Biochemist: The target is the bacterial protein FlgN: MEQFFVGFETLAKLYGSLAEANMFFYRNHEDVDNFRNLIEQRAMVIEDTEVIFSELKSKFFDKFGEENITHANLIDFIYAVVEKIPETADYAKQVTDSLRELVETNKLVEKKVGSFQEKLKTEVGKVRQTSKSLTGYRQLETYGSCFINKIK

The starting nanobody, numbered sequentially like the target, is: QVQLVETGGGLVQAGGSLRLSCVASGGTFILLEMGWFRQAPGKERDFVAGIKWFAGSTYYQDSVKGRFTISRDNAKNTVYLQMNSLKPEDTAVYYCKAEVIIRGGRITPGDVWGRGTLVTVSS

Structural biologist: Every structure and binding outcome here is predicted, not measured.

Biochemist: The first round is R106K, in the nanobody's CDR3. The arginine rests against FlgN's Q3 and hydrogen bonds to it. What happens?

Structural biologist: The variant matches the parent sequence in silico and is not kept. Lysine only grazes Q3, so that hydrogen bond appears dispensable.

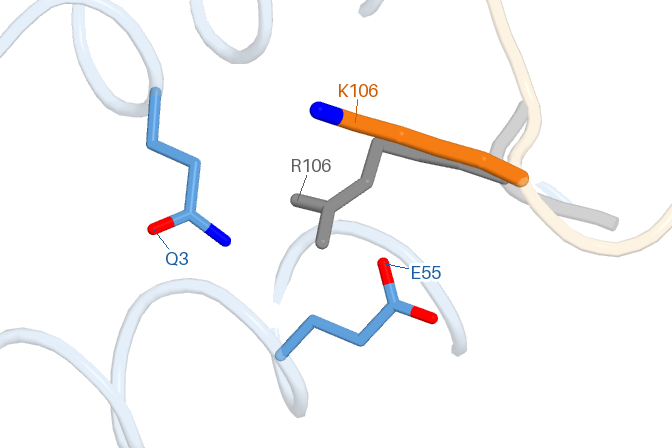
R106K beside target Q3 and E55, with the old side chain gray, the new one orange and target residues blue. In every panel, a dashed line is a polar contact in that particular model; some don't hold up in repeat predictions, and the text doesn't count them.

Biochemist: What about I107V with P109L? In CDR3, I107 lies against target D48, V51 and I52, and P109 against E9, T10 and K13.

Structural biologist: The pair badly underperforms in silico, with no reliable binding pose. Valine may leave a gap, or losing proline may loosen the loop.

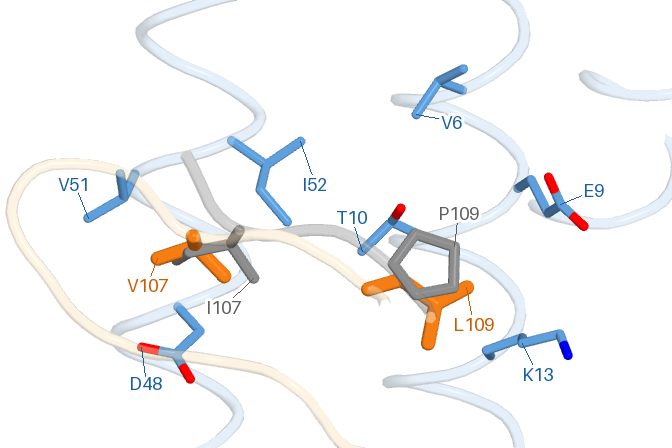
I107V and P109L with target E9, T10, K13, D48, V51 and I52.

Biochemist: Next come K52E, R106S and I107R. K52, in CDR2, forms a salt bridge with target E20, while R106 meets Q3 and I107 covers the I52 patch.

Structural biologist: This underperforms in silico. R107 retains the packing and adds salt bridges to target D48 and E55 and a backbone hydrogen bond to T10. However, S106 has no lasting contact, and E52 puts a negative charge beside E20. That repulsion plausibly outweighs the gains.

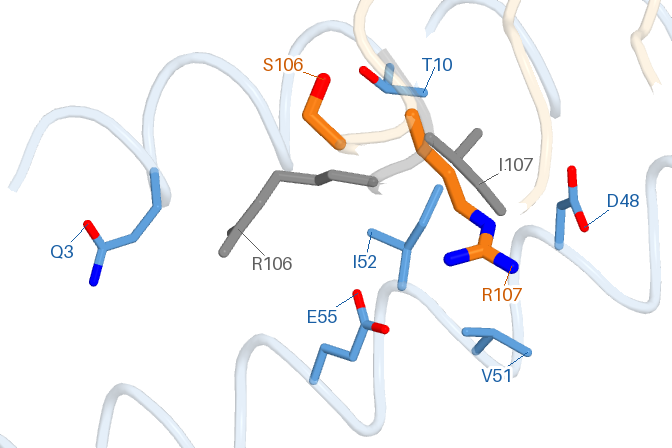
I107R and R106S with target Q3, T10, D48, I52 and E55.

Biochemist: And R103N, R106Y and I107H? Besides the Q3 and I52 contacts, this alters CDR3's R103, which touches target M44 and pairs with D48.

Structural biologist: It underperforms by a wide margin in silico, and its placement is uncertain. Neutral asparagine cannot form the salt bridge, though all three mutations are suspects.

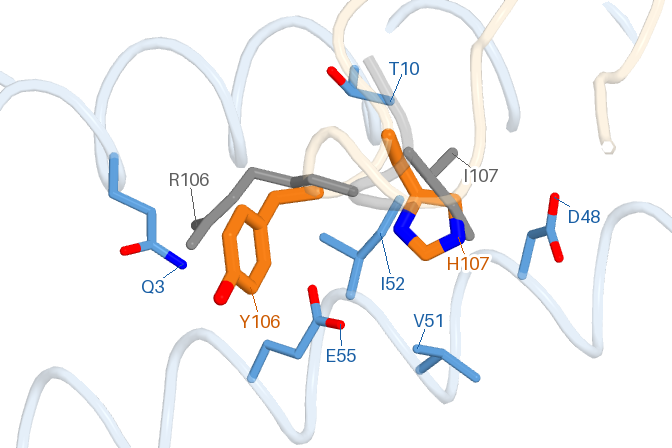
I107H and R106Y with target Q3, D48, V51 and I52.

Biochemist: Take L32M, I107L and P109E. L32, in CDR1, leans on target K13; I107 contacts the I52 patch, and P109 the E9 to K13 stretch.

Structural biologist: In silico it underperforms severely, with no dependable pose. A glutamate near target E9 could be repelled, but its effect is not isolated.

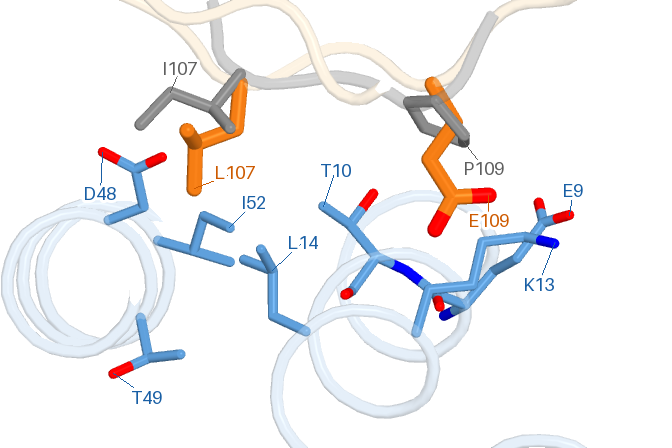
I107L and P109E, overlaid on the parent's pose, with target E9, K13, D48 and I52.

Biochemist: How about F54L, R103K and R106K? F54, in CDR2, sits against target S17, E20, A21 and Q41, and the arginines engage D48 and Q3.

Structural biologist: It ties with the parent sequence in silico, so the parent stays. L54 trades E20 for V45, K103 keeps the D48 salt bridge, and K106 brushes Q3. Nanobody I30 and S57 gain packing while I107 and P109 lose some. Preserving hydrophobicity at 54 and charge at 103 probably cushions the change.

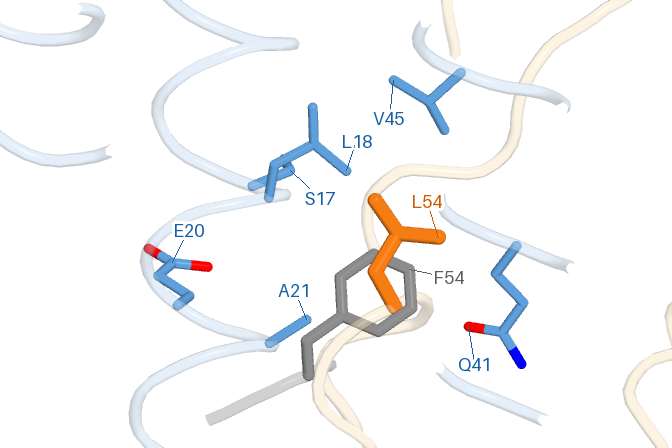
F54L with target S17, E20, A21, Q41 and V45.

Biochemist: Now F54Y, E99L and I107M. F54 contacts the S17 patch, I107 the I52 patch, and CDR3's E99 forms a salt bridge with target K13.

Structural biologist: These underperform heavily in silico, leaving no trustworthy pose. The added hydroxyl, lost charge or more flexible side chain could each contribute.

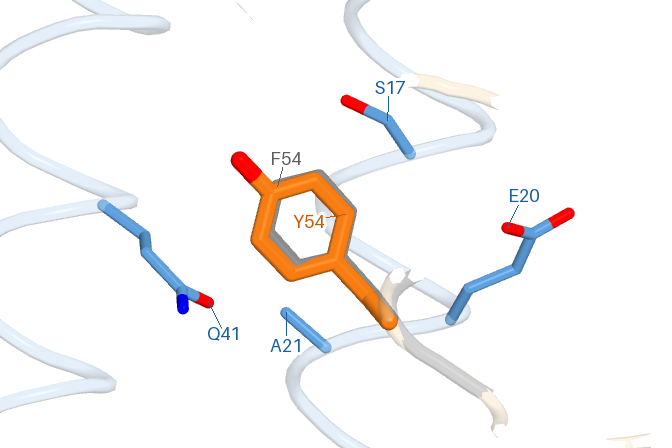
F54Y, overlaid on the parent's pose, with target S17, E20, A21 and Q41.

Biochemist: What of R106Y, I107S and P109N, replacing the residues against target Q3, I52 and T10?

Structural biologist: The set greatly underperforms in silico and has no convincing placement. Small polar residues at 107 and 109 would likely sacrifice nonpolar packing on both surfaces.

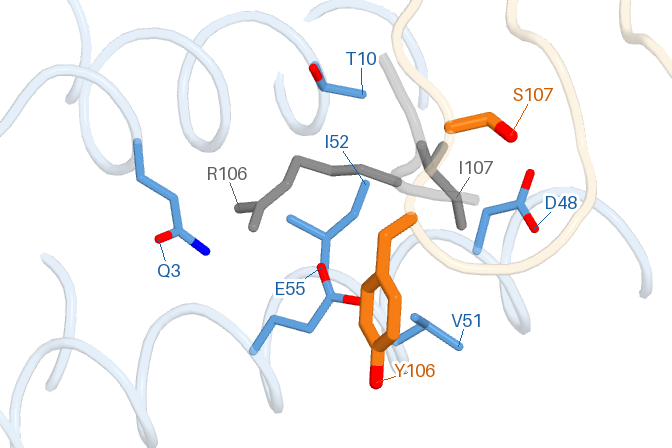
R106Y and I107S, overlaid on the parent's pose, with target Q3, D48, V51 and I52.

Biochemist: Then K52H, F54Q and P109D, where the original residues meet target E20, the S17 patch and the E9 to K13 stretch?

Structural biologist: The variant underperforms drastically in silico, with its pose unresolved. Histidine is mostly uncharged, glutamine is polar, and aspartate might repel E9, so several contacts could suffer together.

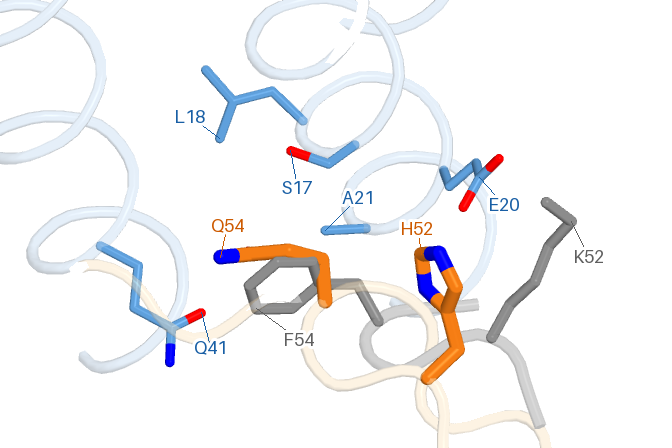
F54Q and K52H with target S17, E20, A21 and Q41.

Biochemist: Suppose K52H accompanies I107R, changing the partners of target E20 and the I52 patch.

Structural biologist: In silico, that underperforms sharply, without a credible pose. R107 does dock alongside E52 and S106, so neither arginine here nor losing the charge at 52 fully explains this result.

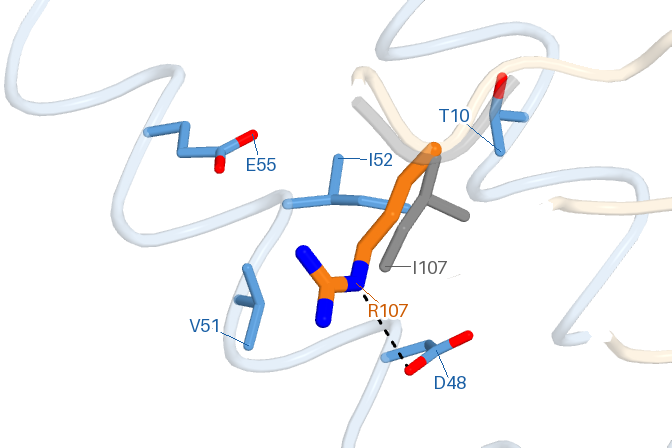
I107R with target T10, D48, V51, I52 and E55.

Biochemist: Consider A55G, R106K and I107Y. A55, in CDR2, rests on target E20, R106 on Q3, and I107 on D48, V51 and I52.

Structural biologist: This outperforms in silico and becomes the parent sequence. Y107 keeps that packing and hydrogen bonds to D48, while G55 skims target A21, F24 and Q41, and K106 has no stable contact. Nanobody I30 gains L14 and D48, F54 shifts from A21 to V45, and I101 leaves L14. Tyrosine's ring and hydroxyl seem suited to this partly greasy, partly acidic patch, although glycine may also help.

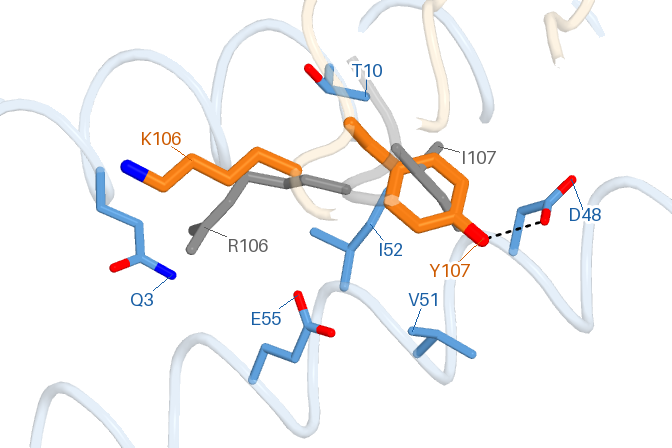
I107Y and R106K with target Q3, D48, V51 and I52.

Biochemist: From there, what about K52L, S57A and P109T? K52 now lies against target E20, CDR2's S57 grazes F24, and P109 touches E9 and K13.

Structural biologist: They underperform the new parent sequence by a long way in silico, and no firm pose emerges. Losing the positive charge near E20 or the rigid proline may be responsible.

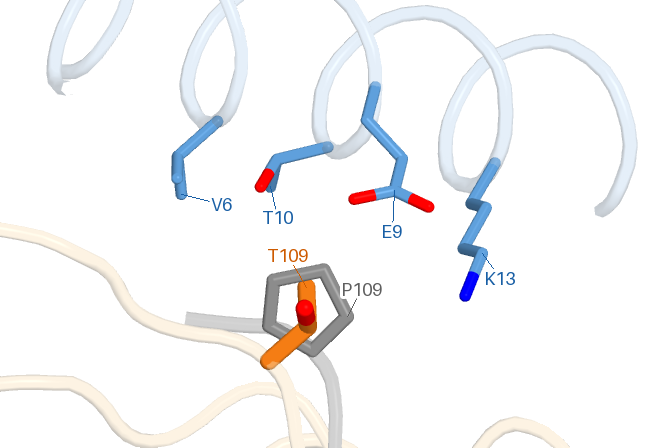
P109T with target V6, E9, T10 and K13.

Biochemist: And F54W, R103Y and G105L? F54 contacts target S17, Q41 and V45, R103 pairs with D48, and CDR3's G105 just reaches E55.

Structural biologist: The trio badly underperforms in silico, with no reliable docking. Tryptophan may crowd its site, and tyrosine cannot replace the charge facing D48.

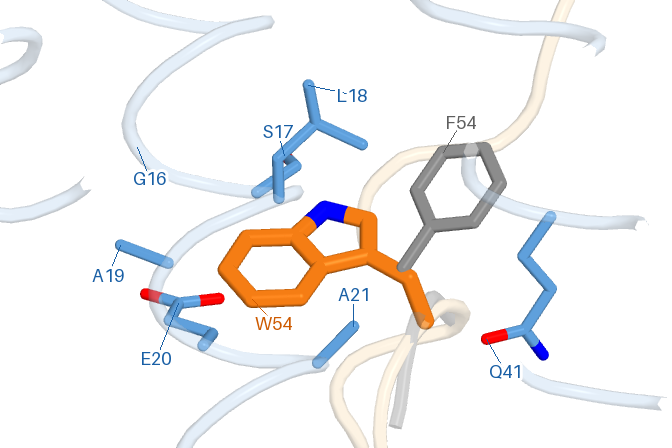
F54W, overlaid on the parent's pose, with target S17, E20, A21 and Q41.

Biochemist: What does G105R do alone, at that glycine skimming target E55?

Structural biologist: It outperforms in silico and is carried forward. R105 has no persistent target contact, though nanobody S57 now settles against F24. The contacts do not really explain the gain; altered loop shape or longer-range attraction to the acidic surface is possible.

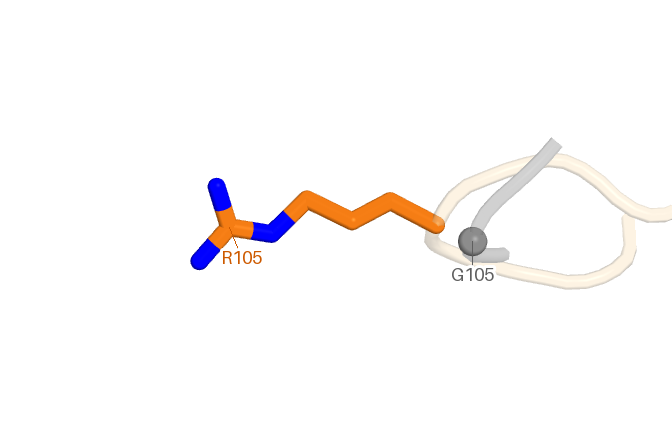
G105R, with no target residue near enough to be drawn.

Biochemist: Next are F54L, S57I and R103Y, whose current residues meet the target's S17 patch, F24 and D48, respectively.

Structural biologist: This combination underperforms severely in silico and lacks a dependable pose. L54 is tolerated in an earlier round, so suspicion falls more on I57 or the lost salt bridge at 103.

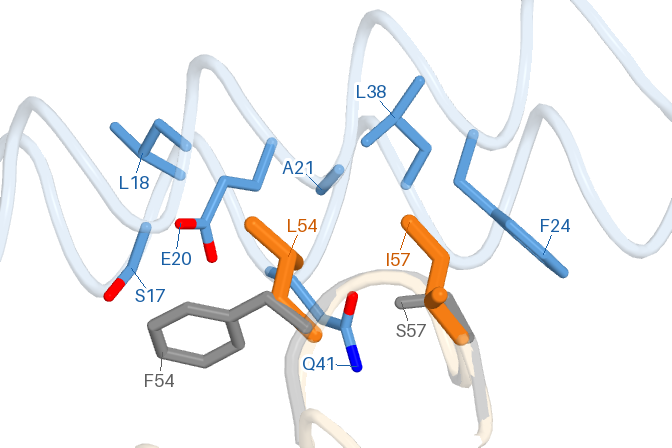
F54L and S57I, overlaid on the parent's pose, with target S17, A21, F24 and Q41.

Biochemist: How about L32I, F54L and E99V? L32 and E99 both engage target K13, and F54 covers S17, Q41 and V45.

Structural biologist: The result is level with the parent sequence in silico and is set aside. I32 brushes target K13, L14 and S17, L54 meets L18, A21 and Q41, and V99 makes no lasting contact. At target E20, K52 swaps a salt bridge for packing and S57 gains a hydrogen bond. E99's salt bridge thus seems expendable in this combination.

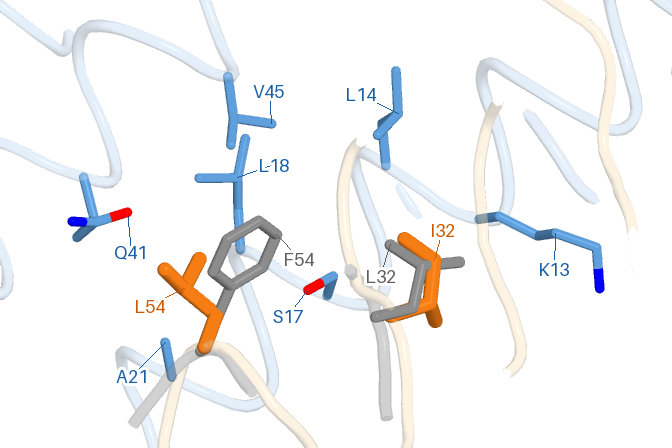
F54L and L32I with target K13, L14, S17, L18, A21 and Q41.

Biochemist: And T28N with S57R? T28, in CDR1, has no stable target contact, while S57 rests on F24.

Structural biologist: The pair outperforms in silico and is kept. R57 stays against target F24 and forms a salt bridge with E20, which K52 also packs against; N28 remains unengaged. The new charge pair is the likelier cause, despite the target's positive R27 nearby, but neither mutation is tested alone.

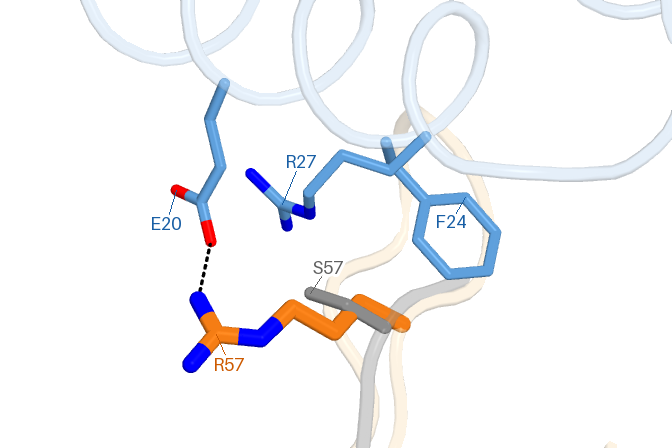
S57R with target E20, F24 and R27.

Biochemist: Which design comes out best overall?

Structural biologist: The one carrying T28N, A55G, S57R, G105R, R106K and I107Y. It far outperforms the start in silico, with a confidently predicted interface: QVQLVETGGGLVQAGGSLRLSCVASGGNFILLEMGWFRQAPGKERDFVAGIKWFGGRTYYQDSVKGRFTISRDNAKNTVYLQMNSLKPEDTAVYYCKAEVIIRGRKYTPGDVWGRGTLVTVSS

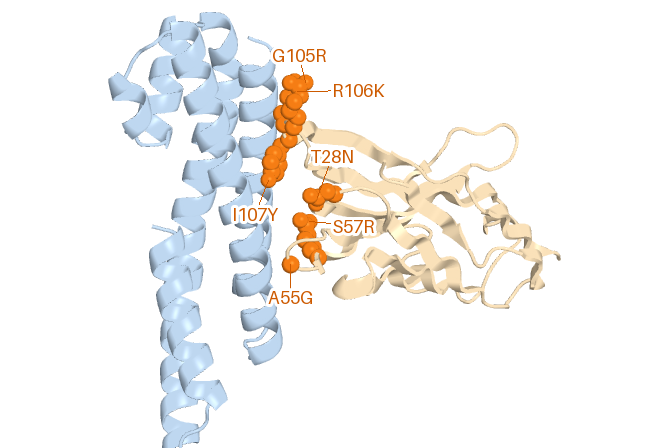
The final complex, with the target pale blue, the nanobody pale orange and side chains that differ from the start as orange spheres.

Biochemist: So what does FlgN want from a binder?

Structural biologist: The predictions favor positive charges facing the acidic residues on its helices, with nonpolar packing alongside. Nanobody K52 and R57 meet target E20, and arginine or lysine at 103 pairs with D48. Tyrosine at 107 covers V51 and I52 while hydrogen bonding to D48, and phenylalanine or leucine at 54 suits the surface around Q41. Nanobody I30, L32, I101 and P109 complete the packing, and W53 makes a backbone hydrogen bond to target Q41.

Arginine is favored at 105 for unclear reasons, while the contacts of R106 and E99 look negotiable. The predictions argue against a negative charge beside target E20, a neutral residue at 103, and replacing P109, although each of those cautions comes from mutations made in combination.